A helix crowded with charged side chains poses a chemical problem: a binder must cover its modest hydrophobic patches without leaving buried charges unpaired. The target here is Tlp, a small acid-soluble spore protein from Bacillaceae, and the binder is an antibody Fv. All structures and binding effects described below come from computation, with none measured in the laboratory.

The target sequence is: MVSKRDDRSDNAEKLSKIIQDTKENIHDSEASLEFTDSDLQKKAIQDKNQRRKHSIQALENEVKDETKQ

The starting antibody is: VH: EVQLLESGGGVVQPGGSLRLSCAASGFTLIDYRMNWVRQAPGRGLEWVSAISRGDGSTYYADSVKGRFTISRDNSKNTLYLQMNSLRAEDTAVYYCAKTAKKYTGLSLFLFLAYWGQGTLVTVSS VL: DIVMTQSPLSLPVTPGEPASISCRSSQSLVGLLGYTYLDWYLQKPGQSPQLLIYLVSNRASGVPDRFSGSGSGTDFTLKISRVEAEDVGVYYCMQGIRIAVTFGQGTRLEIK

Residues are numbered sequentially along each chain, without a standard antibody scheme. The site follows a target helix from S16 to L33, continues into a loop at E34 and F35, and includes helical residues between N49 and V63. Each round edits the baseline, the best design so far, and is judged against it.

Round 1 makes the light-chain edit G31→R in CDR-L1, where the glycine only grazes target E30. The edit is predicted to be severely damaging, and no reliable bound arrangement emerges. Although arginine could in principle pair with E30, the loop may need glycine's small size or backbone freedom.

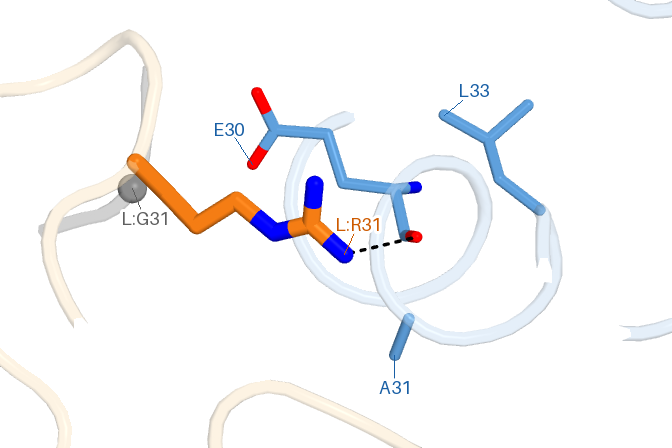
Light-chain G31→R near target E30, A31 and L33, with the old side chain gray, the new one orange and target residues blue. Dashes in these pictures mark polar contacts in a single prediction; a bond that most other predictions lack is treated as absent in the text.

Round 2 tests heavy-chain R53→W in CDR-H2. The arginine lies against target E24, forms salt bridges with E24 and D28, and hydrogen-bonds to N25. The predicted effect is severely damaging, leaving the antibody's placement uncertain. A neutral indole presumably cannot replace a guanidinium group that satisfies neighbouring carboxylates.

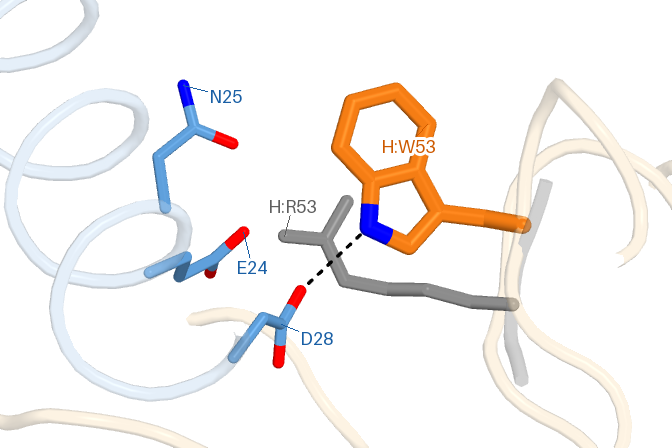
Heavy-chain R53→W with target E24, N25 and D28.

Round 3 combines heavy-chain L106→N / light-chain I99→V. The CDR-H3 leucine touches target S16, I19 and E60, and its backbone bonds to K23. The CDR-L3 isoleucine rests on target A31, S32 and F35, with a backbone-to-backbone hydrogen bond to A31. The pair is predicted to be tolerated, with no real change, and the baseline stands. Asparagine keeps I19 and the K23 bond, losing E60 but hydrogen-bonding to S16. Valine preserves all of isoleucine's contacts, probably because both are branched and hydrophobic.

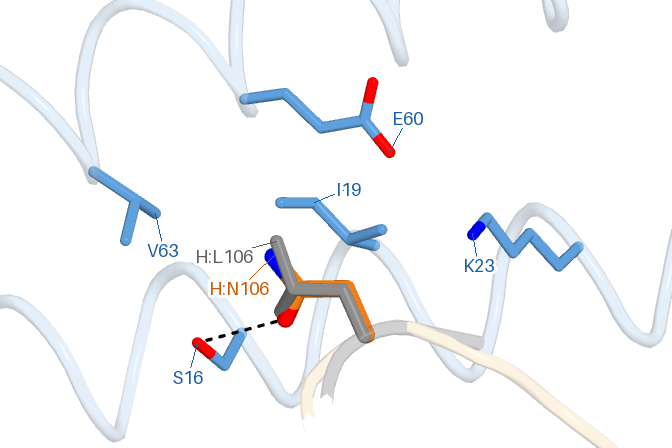
Heavy-chain L106→N with target S16, I19, K23, E60 and V63.

In round 4 the edits are light-chain L32→I / R98→Y. The CDR-L1 leucine sits against target I26, N49 and K53 while its backbone bonds to E30 and K53, and the CDR-L3 arginine leans on target E34. Together they are predicted to be tolerated, without a gain worth keeping. Isoleucine exchanges I26 for E30 and Q50, tyrosine touches both A31 and E34, and light-chain A100 loses its backbone bond to E34. These gains and losses may roughly cancel.

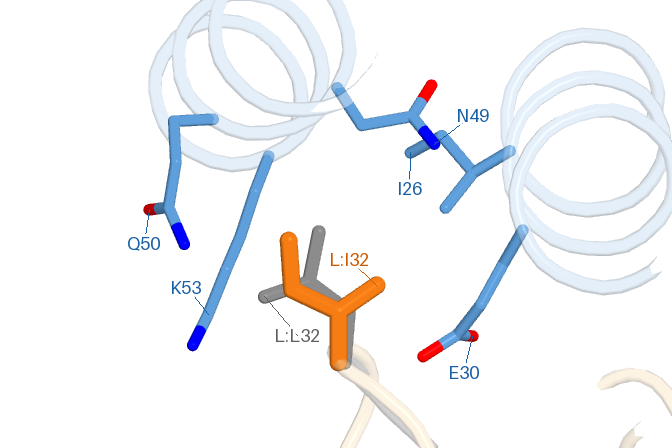
Light-chain L32→I with target I26, E30, N49, Q50 and K53.

Round 5 removes a hydroxyl with heavy-chain Y103→F. This CDR-H3 tyrosine lies on target Q20 and hydrogen-bonds to E24. Predicted binding is essentially unchanged, so the edit is tolerated but not adopted. Phenylalanine retains Q20 and gives up the hydrogen bond, which suggests that the bond contributes little.

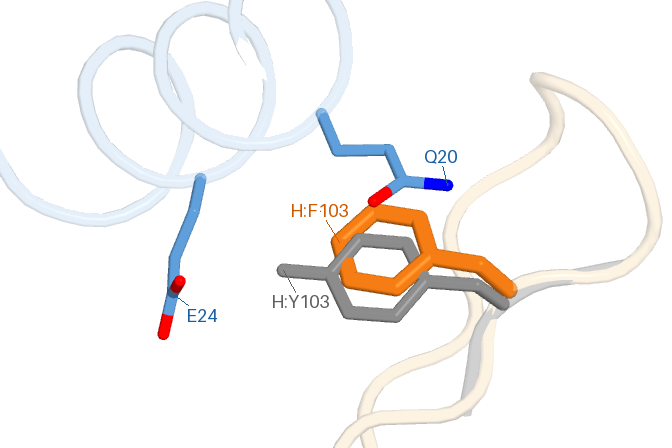
Heavy-chain Y103→F with target Q20 and E24.

Round 6 turns to CDR-H1 with heavy-chain R33→W, replacing an arginine that forms a salt bridge with target D28. Tryptophan is predicted to be severely damaging, and the complex cannot be modelled with confidence. The likely cause is a lost charge partner for D28, perhaps compounded by the bulk of the ring.

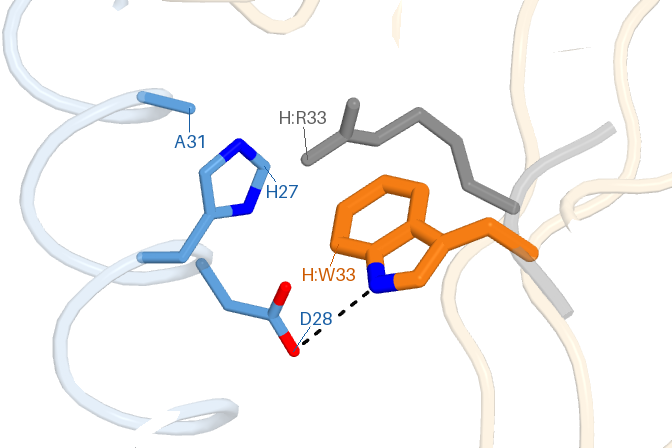
Heavy-chain R33→W with target H27, D28 and A31.

Round 7 introduces heavy-chain Y103→D, again replacing the tyrosine that touches target Q20 and E24. This is predicted to be plainly damaging. Aspartate finds no lasting contact. Heavy-chain G105 loses its bond to Q20 and light-chain Y37 its bond to H27, although the light-chain G96 backbone picks up H27. A short acid probably covers Q20 poorly and is repelled by nearby target carboxylates.

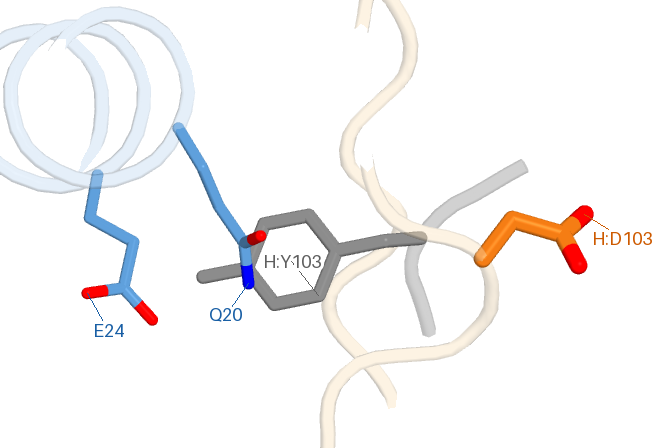
Heavy-chain Y103→D with target Q20 and E24.

Round 8 enlarges a CDR-L1 side chain through light-chain L33→W. The leucine nestles against target K23 and I26. A severely damaging effect is predicted, with no dependable binding geometry. The space that accommodates leucine may simply be too tight for a rigid indole.

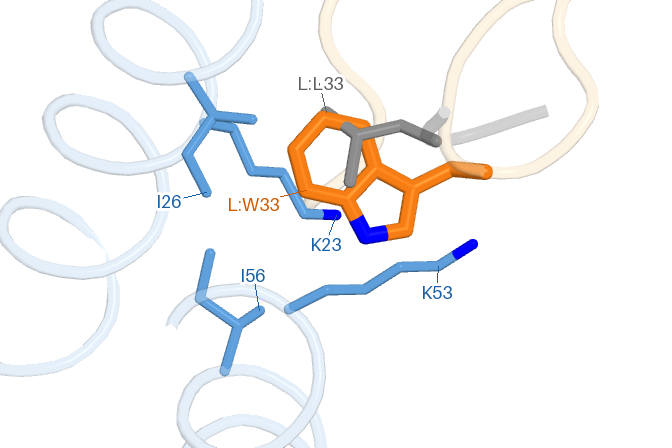
Light-chain L33→W with target K23, I26, K53 and I56.

Round 9 pairs heavy-chain S107→D / light-chain I97→Y. The serine, in CDR-H3, only brushes target K23, and the isoleucine, in CDR-L3, hardly reaches target A31. The combination is predicted to be clearly advantageous, and both edits enter the baseline. Aspartate forms a salt bridge with K23, while tyrosine lies against E30 and hydrogen-bonds to it. Light-chain R98 gains a bond to the E30 backbone, and heavy-chain Y103 loses its bond to E24. Giving marginal positions complementary polar groups plausibly explains the gain, though neither edit can be credited alone.

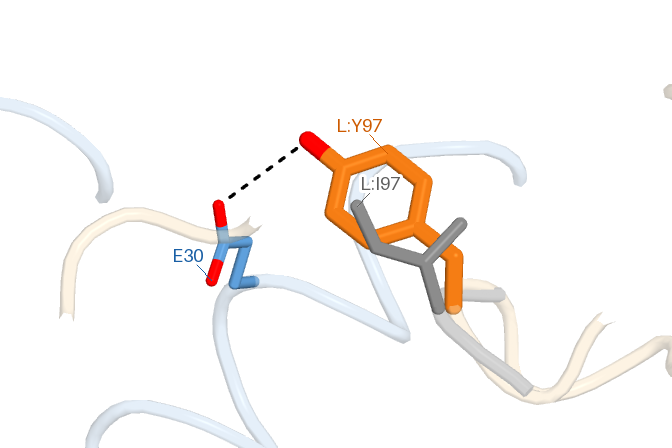
Light-chain I97→Y with target E30.

Round 10 applies heavy-chain G105→R / light-chain L32→I. The CDR-H3 glycine bonds through its backbone to target Q20. The leucine touches target I26, N49 and K53, with a backbone bond to E30. These edits are predicted to be plainly damaging and are discarded. Arginine makes no stable contact, and isoleucine again shifts from I26 toward E30 and Q50. Light-chain Y35 and G96 gain bonds to K23 and H27, respectively, but heavy-chain L106 leaves I19 and the salt bridge from heavy-chain D107 to K23 breaks. Since the isoleucine was part of a tolerated pair earlier, distortion of CDR-H3 by arginine is the likelier, though unproven, cause.

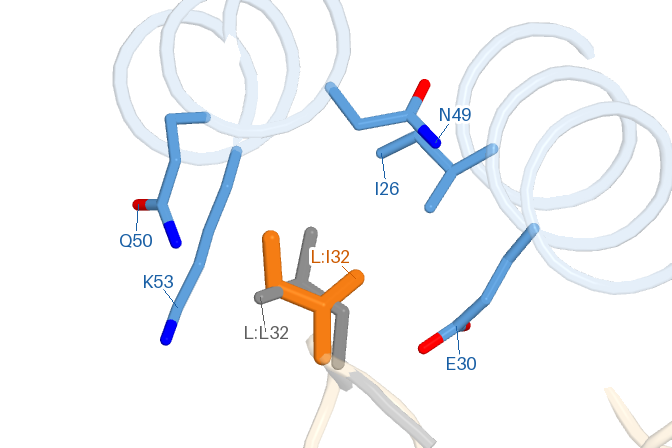
Light-chain L32→I with target I26, E30, N49, Q50 and K53.

Round 11 examines light-chain Y35→Q, at a CDR-L1 tyrosine that just skims target K23. The prediction is that glutamine is tolerated, with no appreciable difference, and tyrosine stays. Glutamine has no persistent target contact, but there was apparently little to lose in this baseline.

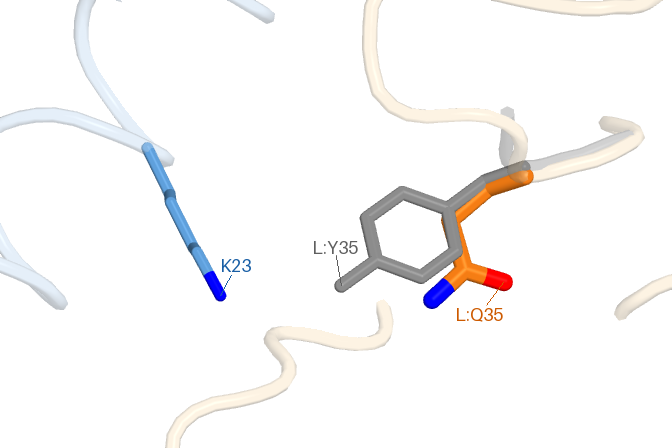
Light-chain Y35→Q with target K23.

Round 12 makes heavy-chain L110→F, where the CDR-H3 leucine rests on target H27. Phenylalanine is predicted to be plainly damaging. It keeps H27 and also reaches E24, so the contacts offer no obvious explanation. The ring may crowd a glutamate already engaged in salt bridges.

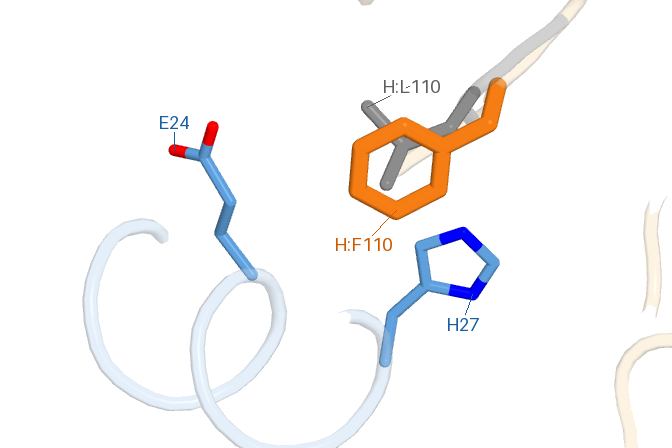
Heavy-chain L110→F with target E24 and H27.

Round 13 joins heavy-chain L110→S / light-chain A100→Q. The leucine covers target H27, while the CDR-L3 alanine touches target F35 and bonds through its backbone to E34. In the prediction, the pair is severely damaging. Serine loses hold of the target, and glutamine only grazes E34. Heavy-chain K101 no longer lies against E24 and light-chain R98 loses its E30 bond, while light-chain L33 and Y35 gain contacts. Stripping nonpolar cover from both H27 and F35 probably hurts, but the shares cannot be separated.

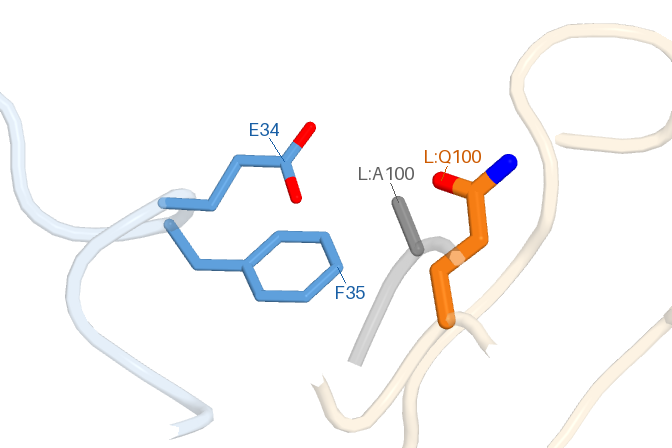
Light-chain A100→Q with target E34 and F35.

Round 14 tries heavy-chain Y103→R, where the tyrosine now touches only target Q20. Arginine is predicted to be clearly advantageous and is carried forward. It lies along Q20, hydrogen-bonds to it and forms a salt bridge with D21, despite the like charge of nearby K17. Heavy-chain L108 also gains contact with Q20, and light-chain Y35 bonds to K23. The series at this position suggests an explanation: aromatic rings cover Q20, aspartate offers neither cover nor a suitable charge, and arginine supplies both.

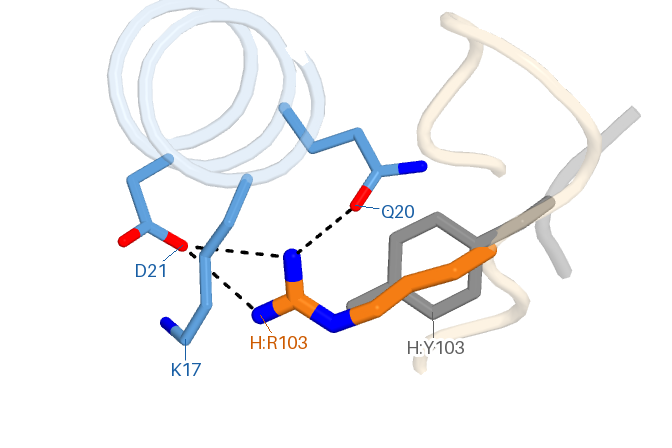
Heavy-chain Y103→R with target K17, Q20 and D21.

Round 15 makes heavy-chain K101→R / R103→Y, both in CDR-H3. The lysine lies against target E24 in a salt bridge, and the arginine engages target Q20 and D21. The double edit is predicted to be severely damaging. The new arginine preserves the E24 interactions, but tyrosine keeps only nonpolar contact with Q20. Heavy-chain L106 loses V63, heavy-chain L108 loses Q20, and light-chain Y97 loses its bond to E30. Undoing the previous gain likely explains part of the decline, and the bulkier cation at 101 may add to it.

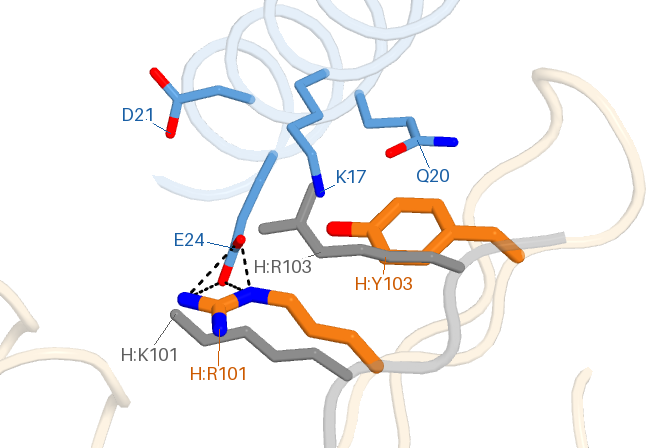
Heavy-chain K101→R / R103→Y with target K17, Q20, D21 and E24.

Round 16 places threonines at two sites, heavy-chain G105→T / light-chain A100→T. Their original backbones bond to target Q20 and E34, respectively, and the alanine also touches F35. Here the predicted result is severely damaging. Both backbone bonds survive, and light-chain T100 adds a side-chain bond to E34, but it loses F35. Heavy-chain W47 also loses F35, and light-chain I99 loses S32 and its backbone bond to A31. A branched side chain may pry this end of the interface apart, although the glycine replacement could contribute too.

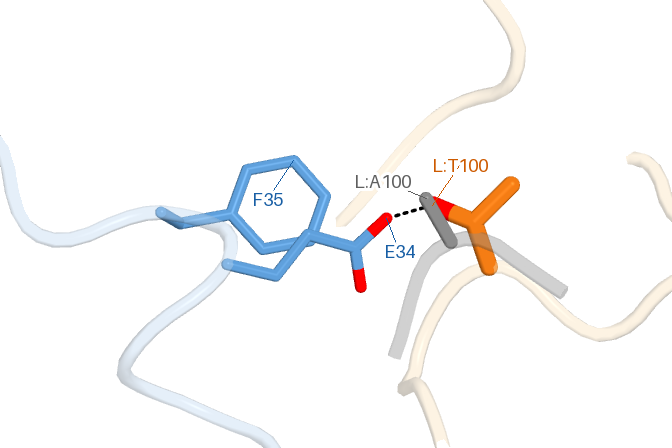
Light-chain A100→T with target E34 and F35.

Round 17 concerns heavy-chain F111→W, at a CDR-H3 residue with no sustained target contact. The edit is predicted to be plainly damaging. Tryptophan does not engage the target either, and light-chain Y35 loses its bond to K23. The effect is presumably indirect, perhaps through altered support of the binding loops.

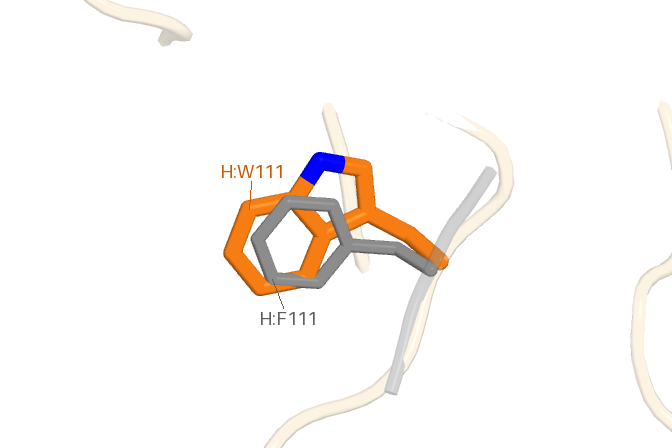
Heavy-chain F111→W, with no target residue near enough to be drawn.

Round 18 shortens a side chain with light-chain I99→A. The isoleucine spans target A31, S32 and F35 and shares a backbone hydrogen bond with A31. Alanine is predicted to be severely damaging, and no trustworthy complex results. Valine retained these contacts in round 3, so a lone methyl group probably falls below the bulk needed here.

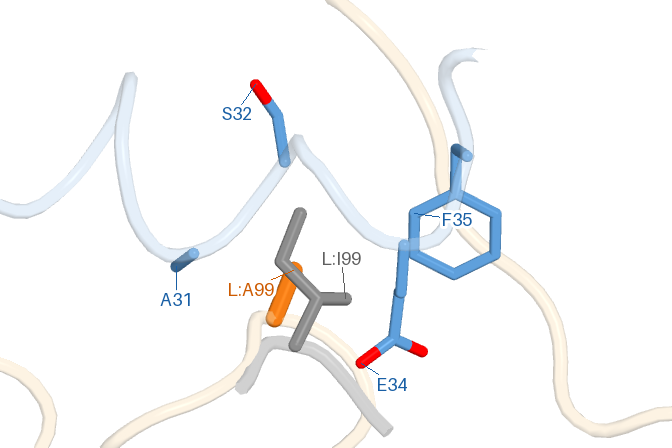
Light-chain I99→A with target A31, S32, E34 and F35.

The best design is the round 14 baseline, carrying heavy-chain Y103→R / S107→D and light-chain I97→Y. It is predicted to be a large improvement on the start, with moderate confidence in the modelled interface.

Its sequence is: VH: EVQLLESGGGVVQPGGSLRLSCAASGFTLIDYRMNWVRQAPGRGLEWVSAISRGDGSTYYADSVKGRFTISRDNSKNTLYLQMNSLRAEDTAVYYCAKTAKKRTGLDLFLFLAYWGQGTLVTVSS VL: DIVMTQSPLSLPVTPGEPASISCRSSQSLVGLLGYTYLDWYLQKPGQSPQLLIYLVSNRASGVPDRFSGSGSGTDFTLKISRVEAEDVGVYYCMQGYRIAVTFGQGTRLEIK

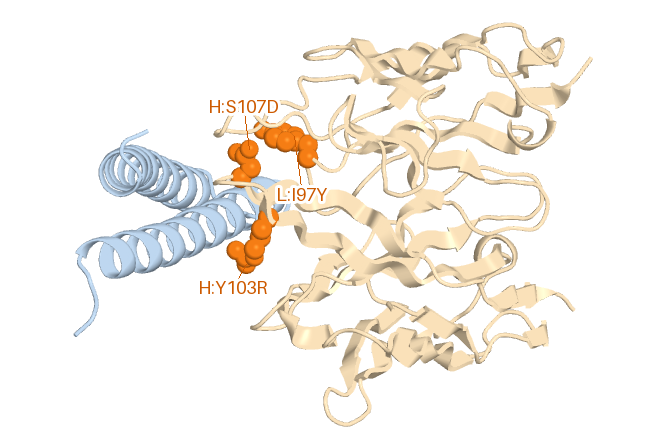
The whole final complex, with the target pale blue, the antibody pale orange and side chains that differ from the start as orange spheres.

For this target, the predictions favor cations along the helix's acidic stripe: heavy-chain R33 and R53 at target D28, R53 and K101 at E24, and R103 at D21. They also favor, as a pair, heavy-chain D107 opposite target K23 and light-chain Y97 against target E30. Nonpolar contacts appear best made by moderately sized aliphatic residues: light-chain L33 at target I26, heavy-chain L110 at target H27, and isoleucine or valine at light-chain 99 beside target F35.

The predictions also favor keeping light-chain G31 small and, on evidence from paired edits only, heavy-chain G105 and light-chain A100. They argue against an acid at heavy-chain 103, tryptophan in place of the salt-bridging arginines, alanine at light-chain 99, and larger aromatic side chains at light-chain 33 or heavy-chain 110 and 111.